The binder covered a mostly helical surface of a DUF4254 domain-containing protein from Nocardia, where exposed aromatic and aliphatic side chains lay between charged residues and short loops. The starting design was an 81-residue minibinder that met this surface with two helices. All structures and changes in binding described here were predicted by computation, and none was observed experimentally.

Target sequence: MRHSARATMLPDRDVLLAAFRGLPHDDHPILDAAGELALLHQLRDRIPRGEAERIDRRRAQLMRSIDRWVILAAPVPPAAADEHSETLGDLVDRLAMHSAQAFVVLAGAPESVFYDEWVRLDDLADSYQRLIDDLWAGVRSLPAYTY

Starting design: DEEERKEIKMERVLRNLIKVKEELEPYLKFLEEMIEAFKKFNISNEAIKKAEEIYDLMSDVYDLIDERIDAAEERIEEEEK

Backbone model:
């Protein structure tokens, strides 16, 4: 059995994507938040618009928990690091939404819709992977929280 | 050109579908073995029923993934002609 040296670090794109799908994963705050975010996006599509506010408040809480964790866990960036355009919580939330949509189009969607959504998810997952690699390499930093 | 970009997109999707298929296979195998063990040792009928429900849902997703893999492979072959 191979022990994961990255169990306390940012999960890679494939591990994150599996967590969105609800598959079992090692304990990790990002993966726990990701799994719940994906579920919340699925529920949001099925409930009345007025009730979506409770779901959106929970999503915001999860996004903030991701941002708090990465501030505490990731290397302190050097002054020369390039600041990324969005928080990690924002990016994971967008990934969760597109992962939920990729699941929805799996059954019955026309091929063009299916391929477009799965390509969009793959593009975003690649962007996540580059960001986490750049964060650990010290060439990128994350923006501060915004209201 | 446009045709080359379409083929690259389809190959990316095919690769990711295969990854998802491979993610599901060990869990389907684990569930199948667990259900057989529970039946063999007469462990909780409720646990067996829940495990079978999970297996059936996951198997349905697996089959949908497989259908999309087949379609992607056929589409790629058509582009090569």
């Amino acid at each position: 059995m191979r022990h994961s040296a990255r169990a306390t670090m940012l999960p890679d794109r494939d591990v994150l994507l599996a967590a969105f799908r609800g598959l079992p994963h090692d304990d990790h705050p990002i993966l726990d938040a990701a799994g719940e975010l994906a579920l919340l996006h699925q529920l949001r599509d099925r409930i009345p618009r007025g009730e979506a506010e409770r779901i959106d408040r929970r999503r915001a809480q999860l996004m903030r928990s991701i941002d708090r964790w990465v501030i505490l866990a990731a290397p302190v960036p050097p002054a020369a690091a390039d600041e990324h355009s969005e928080t990690l919580g924002d990016l994971v939330d967008r990934l969760a939404m597109h992962s939920a949509q990729a699941f929805v189009v799996l059954a019955g969607a026309p091929e063009s819709v299916f391929y477009d959504e799965w390509v969009r998810l793959d593009d975003l997952a690649d962007s996540y992977q580059r960001l986490i690699d750049d964060l650990w390499a010290g060439v990128r930093s994350l923006p501060a929280y915004t209201y | 050109d446009e045709e080359e970009r379409k083929e690259i997109k389809m190959e990316r999707v095919l690769r990711n579908l295969i990854k998802v298929k491979e993610e599901l296979e060990p869990y389907l195998k684990f569930l199948e073995e667990m259900i057989e063990a529970f039946k063999k040792f007469n462990i909780s009928n409720e646990a067996i029923k829940k495990a079978e429900e999970i297996y059936d849902l996951m198997s349905d997703v697996y089959d949908l993934i497989d259908e999309r893999i087949d379609a992607a492979e056929e589409r790629i072959e058509e582009e090569e002609k």

In the starting model, the binder's first helix laid M10, V13, L17 and V20 along a strip formed by target F114, Y115 and W118. Its R12 paired with target D122, D123 and D126, while K19 and E23 paired with target D14 and R21, respectively. The second helix placed V61, L64 and I65 against target F103, L106 and A107, and R68 donated hydrogen bonds to the neighbouring target backbone. Each candidate was made by one or more swaps in the running best, which was initially this design.

## Candidate 1: V20→F/L24→W

The V20→F/L24→W variant was predicted to bind about as well as the starting design, which remained the running best. In the first helix, binder V20 had rested against target R21 and W118, and phenylalanine kept both while reaching target F103. Binder L24 had only grazed target L23, whereas tryptophan packed against it. Binder E23, however, lost its own contact with that leucine, so the larger rings may have redistributed the packing more than they improved it.

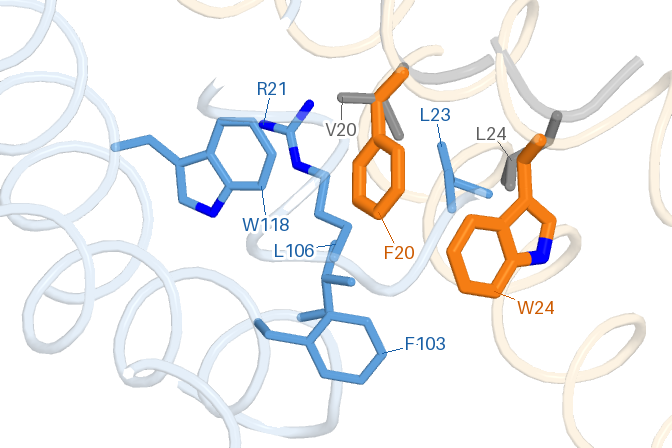
The V20→F/L24→W swaps beside target R21, L23, F103, L106 and W118, with old side chains in gray, new ones in orange and target residues in blue. Here and below, any dashes link polar atoms that lie close in one sampled model; the text goes by what most predictions agree on, which may be fewer bonds.

## Candidate 2: M10→V

M10→V was likely an improvement in predicted affinity, and it became the running best. Both methionine and valine at this first-helix position lay against target Y115, and the only new contact was a distant one, between binder K19 and target D14. A short, branched side chain has less freedom to lose on binding than methionine, which may have helped, but the contacts offered no clear explanation.

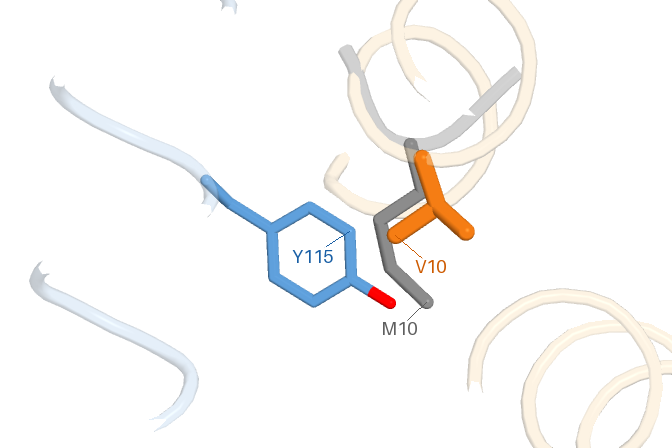
The M10→V swap next to target Y115.

## Candidate 3: L64→H

For L64→H, the predicted outcome was essentially no change in affinity, and the swap was not kept. Histidine in the second helix covered target L106 and A107 just as leucine had, although binder K19 no longer packed against target D14. The tolerance of a more polar ring suggested that position 64 did not demand a purely hydrophobic side chain.

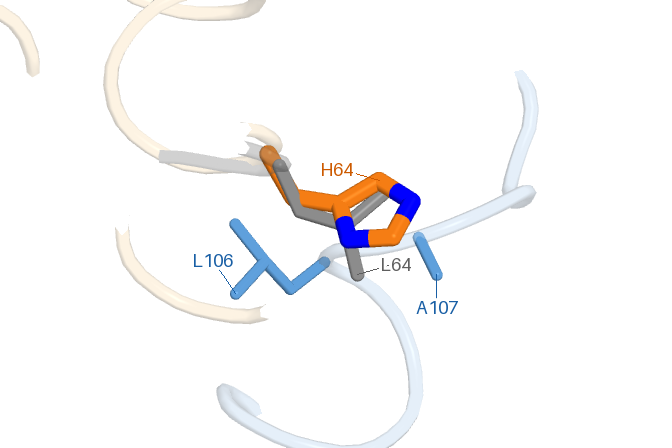
The L64→H swap with target L106 and A107.

## Candidate 4: A72→S

Set against the running best, the A72→S variant was expected to bind about equally well, and it was set aside. Binder A72, late in the second helix, made only marginal contact with target Y115. Serine formed a hydrogen bond to that tyrosine, while the packing of binder K19 on target D14 again disappeared. An exposed hydrogen bond often does little more than replace one made with water, which could account for the lack of benefit.

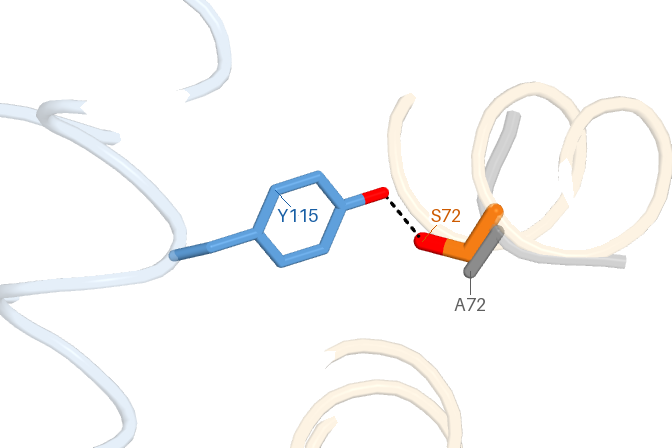
The A72→S swap near target Y115.

## Candidate 5: N16→I/M58→K

N16→I/M58→K was a likely gain in computed affinity, and both swaps joined V10 in the running best. Binder N16 had packed against target W118 and hydrogen-bonded to target D122. Isoleucine gave up that bond and packed against both residues, bringing a nonpolar surface to the tryptophan ring. In the second helix, M58 had had no consistent partner, whereas lysine donated a hydrogen bond to the backbone of target R21.

Binder K19 also lost its packing on target D14 and its unfavourable proximity to the like-charged target R13. Better burial of the tryptophan, the new hydrogen bond and reduced repulsion were all plausible contributors, but neither swap was tested alone.

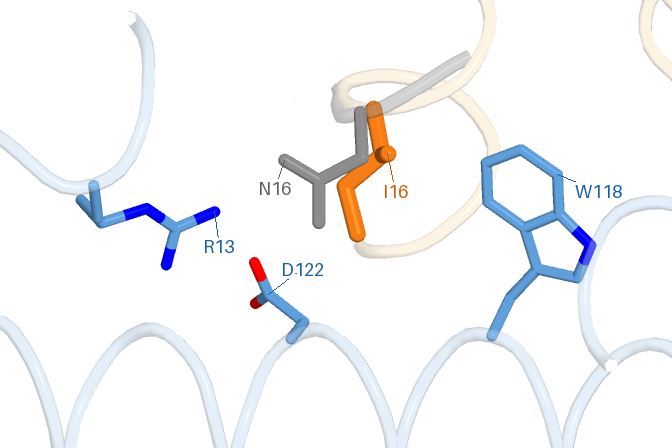
The N16→I swap among target R13, W118 and D122.

## Candidate 6: L17→Y

The prediction for L17→Y was a large loss of affinity, and leucine was retained. Binder L17 sat in the middle of the first helix, against target F114 and W118. Tyrosine kept the tryptophan contact but exchanged F114 for target L106. Binder V13 also lost F114, and binder R68 lost its hydrogen bonds to the backbone of target V105 and A109. The loss plausibly arose because tyrosine left F114 poorly covered while bringing a hydroxyl group into a hydrophobic site.

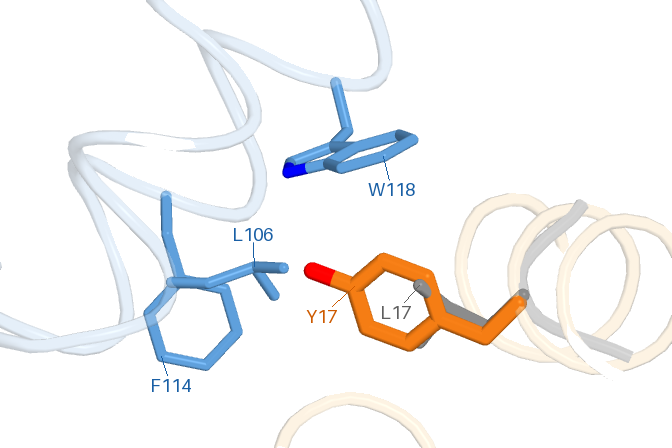
The L17→Y swap with target L106, F114 and W118.

## Candidate 7: K58→W/A71→R

Compared with the running best, the K58→W/A71→R variant was predicted to bind more weakly, and it was dropped. Tryptophan lay against target R21 but did not reproduce the backbone hydrogen bond made by binder K58. Further along the second helix, arginine at position 71 remained as remote from target E111 as alanine had been, forming no salt bridge despite its opposite charge. Binder R68 also ceased to pack on target L106. The missing hydrogen bond was a reasonable suspect, although the effects of the two swaps could not be separated.

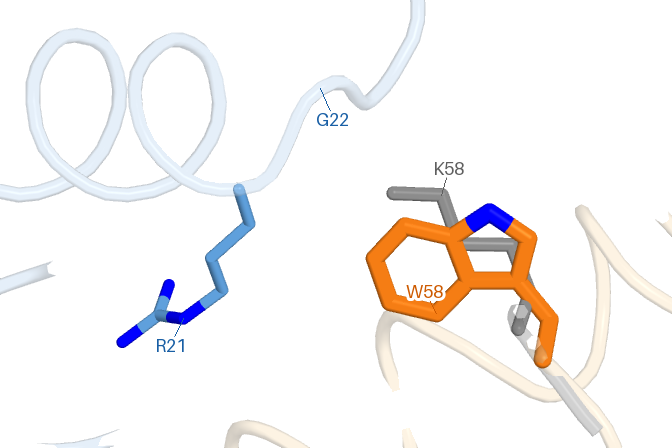
The K58→W swap beside target R21 and G22.

## Candidate 8: A72→S

A72→S, now made in the design carrying I16 and K58, was likely neutral for predicted binding and was not adopted. Serine once more turned a glancing contact with target Y115 into a hydrogen bond. This time nothing was lost elsewhere, which strengthened the inference that the bond itself was worth little.

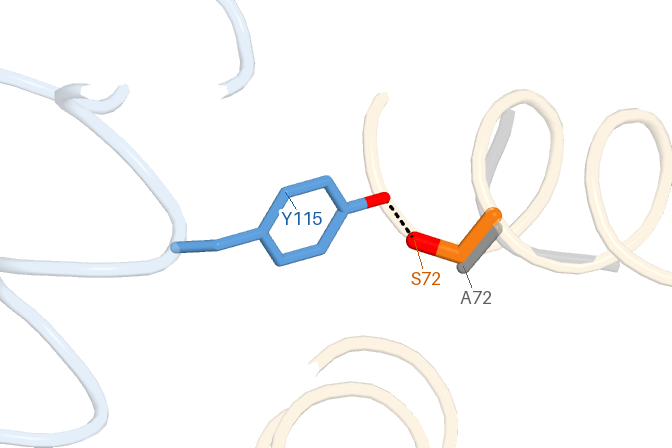
The A72→S swap and target Y115.

## Candidate 9: I65→L

For I65→L, the computed affinity was roughly unchanged, and the running best stood. Both isomers packed against target L106 from the second helix. With size and hydrophobicity conserved, the position of the side-chain branch appeared to matter little.

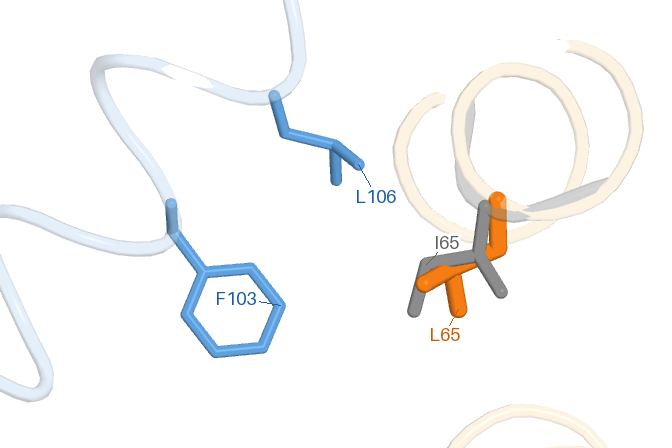
The I65→L swap near target F103 and L106.

## Candidate 10: K6→F

The K6→F variant and the running best were predicted to bind about equally, so lysine stayed. Binder K6, near the start of the first helix, had no lasting contact with the target. Phenylalanine reached target Y115, but binder K9 lost the packing it had by then acquired on that ring. One partner of the tyrosine seemed simply to have replaced another.

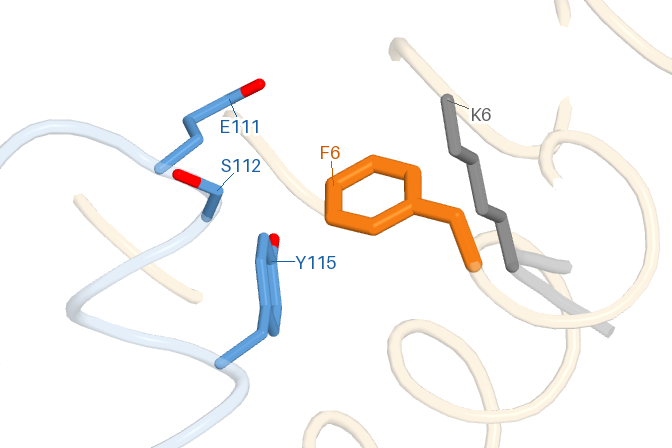
The K6→F swap with target E111, S112 and Y115.

## Candidate 11: I65→L/A72→S

I65→L/A72→S likely made no difference to predicted affinity, and the pair was not carried forward. Binder L65 preserved the contact with target L106, and binder S72 hydrogen-bonded to target Y115, as each had done separately. Combining these individually neutral swaps revealed no cooperation between them.

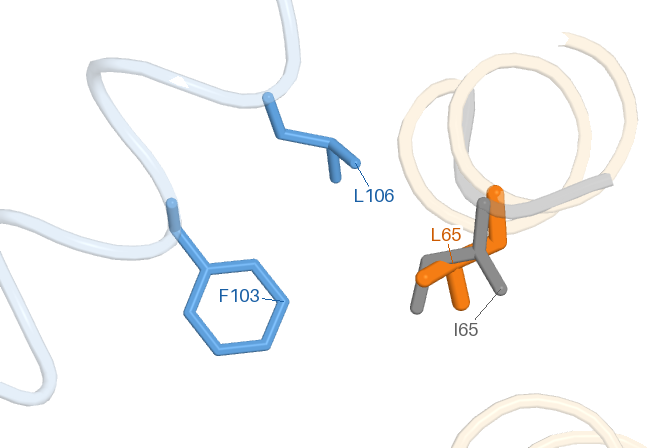
The I65→L swap alongside target F103 and L106.

## Candidate 12: E23→D

The predicted outcome of E23→D was no appreciable change in affinity, and glutamate was kept. Binder E23 had formed a salt bridge with target R21 and packed against target L23. Aspartate, shorter by a methylene group, lost the bridge and only brushed the leucine, while binder K19 regained its packing on target D14. Either the salt bridge contributed little, as is common near solvent, or the regained contact offset its loss.

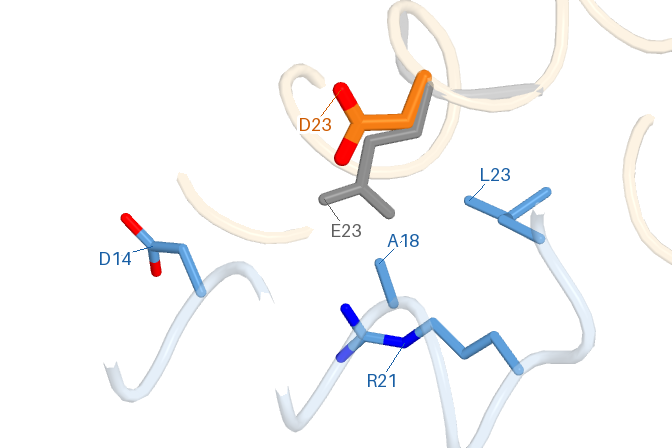
The E23→D swap near target D14, A18, R21 and L23.

## Candidate 13: V10→K/R68→Y

Relative to the running best, the V10→K/R68→Y variant was modelled as a weaker binder, and it was rejected. Lysine at position 10 still packed on target Y115 and added a salt bridge to target E111, but binder R75 lost its bridge to the same glutamate. Tyrosine at position 68 kept the packing on target L106 and F114 while losing all of the arginine's hydrogen bonds to the backbone of target V105, L106 and A109. Binder R12 gained a contact with target V119.

A guanidinium group can donate to several carbonyl oxygens at once, which a tyrosine hydroxyl cannot. This offered a plausible reason for the decline, though removing V10 may also have contributed.

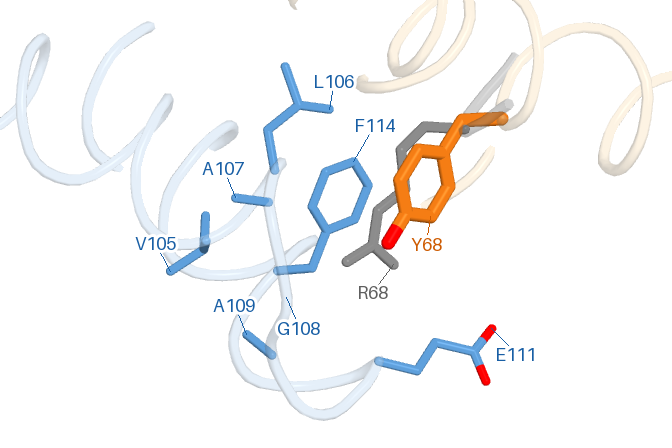
The R68→Y swap beside target residues V105 to A109, E111 and F114.

## Candidate 14: L24→F/L64→H

L24→F/L64→H was likely of no consequence for computed binding, and neither swap was retained. Phenylalanine extended the slight contact of binder L24 into packing on target R21 and L23, while histidine again took over the contacts with target L106 and A107. As in the first candidate, an aromatic ring at position 24 added contact without an evident return.

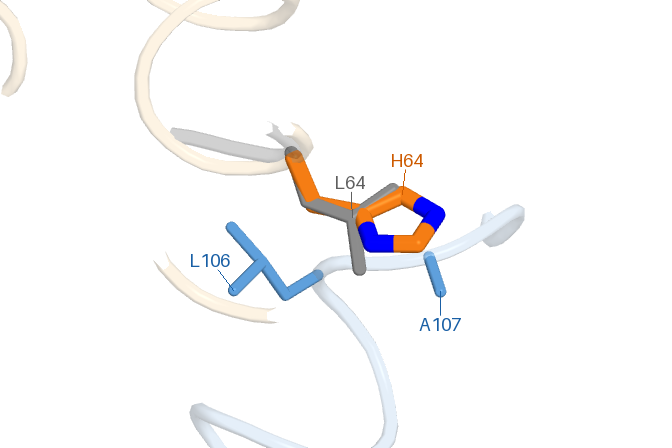
The L64→H swap against target L106 and A107.

## Candidate 15: L17→W

For L17→W, the predicted affinity stayed about level, and the running best was unchanged. Tryptophan retained the leucine's contacts with target F114 and W118 and added target L106 and Y115. As with tyrosine, binder V13 lost F114, and binder R68 lost its bonds to target V105 and A109.

Neither bulk nor these shared losses could therefore explain the tyrosine result alone. Tryptophan, unlike tyrosine, still covered F114, and its broader packing may have compensated for disturbing its neighbours.

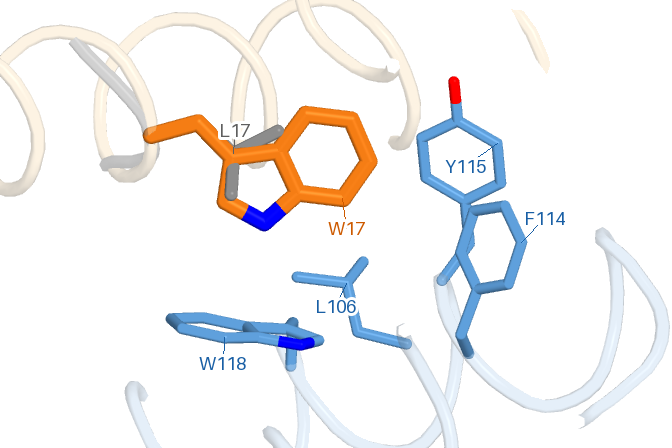
The L17→W swap among target L106, F114, Y115 and W118.

## Candidate 16: R68→P

The R68→P variant was predicted to bind far more weakly than the running best, and it was discarded. Proline kept a contact with target F114 but lost the packing on target L106 and every hydrogen bond to the target backbone. Binder V13 also lost contact with F114. Because proline has no amide hydrogen and tends to distort a helix, the penalty probably reflected strain in the second helix as well as the missing arginine.

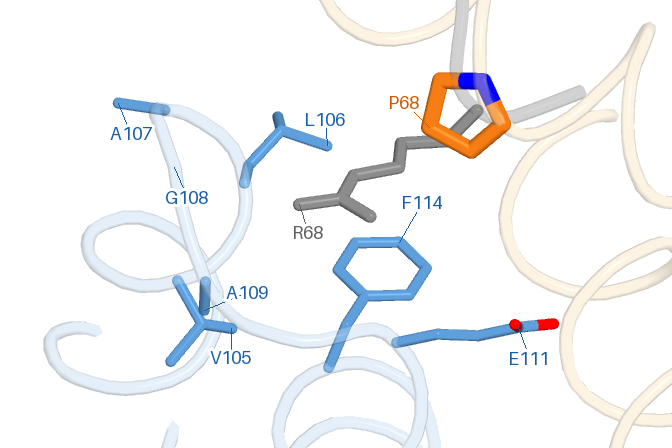
The R68→P swap with target residues V105 to A109, E111 and F114.

## Candidate 17: K6→F/K50→A

K6→F/K50→A was likely neither a gain nor a loss in predicted affinity, and it was not kept. Binder F6 again took the place of binder K9 against target Y115. Position 50, in the second helix, made no persistent target contact as either lysine or alanine, consistent with a result resembling that of K6→F alone.

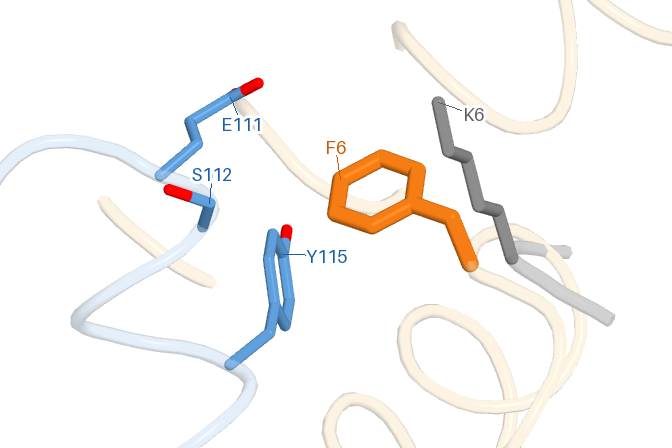
The K6→F swap near target E111, S112 and Y115.

## The final design and the target's preferences

The best design overall was candidate 5, which carried M10→V/N16→I/M58→K. It was predicted to bind more tightly than the starting design, and its interface was modelled with confidence.

Final design: DEEERKEIKVERVLRILIKVKEELEPYLKFLEEMIEAFKKFNISNEAIKKAEEIYDLKSDVYDLIDERIDAAEERIEEEEK

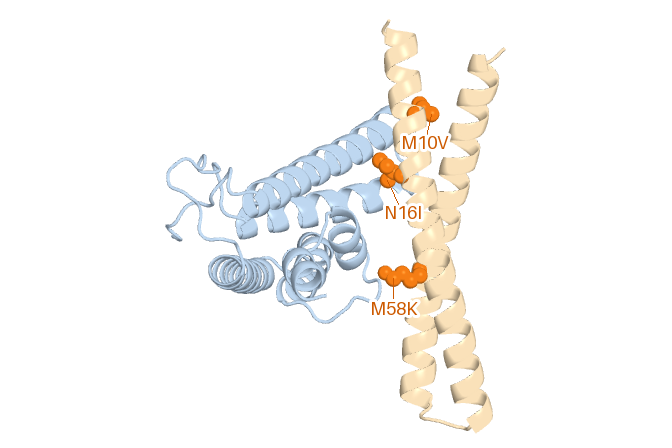
The final complex, with the target in pale blue, the binder in pale orange and the side chains that differ from the start as orange spheres.

The predictions favoured a hydrophobic first-helix face over target F114, Y115 and W118, made of binder V10, V13, I16, L17 and V20. Valine was preferred to methionine at position 10, and position 17 accepted leucine or tryptophan, both of which covered F114. In the second helix, they favoured R68 as a hydrogen-bond donor to the target backbone and K58 for the same role at target R21, although K58, like I16, was supported only by paired swaps. Binder V61, L64 and I65 covered target F103, L106 and A107, with some latitude at positions 64 and 65. Basic residues at binder positions 9, 12, 19 and 75 complemented the surrounding target acids, but their individual value went untested.

Aromatic rings at positions 6 and 24 and a hydroxyl at position 72 brought no predicted advantage. The swaps most clearly to be avoided were tyrosine at position 17 and proline at position 68, followed, with less certainty, by aromatic replacements for K58 or R68.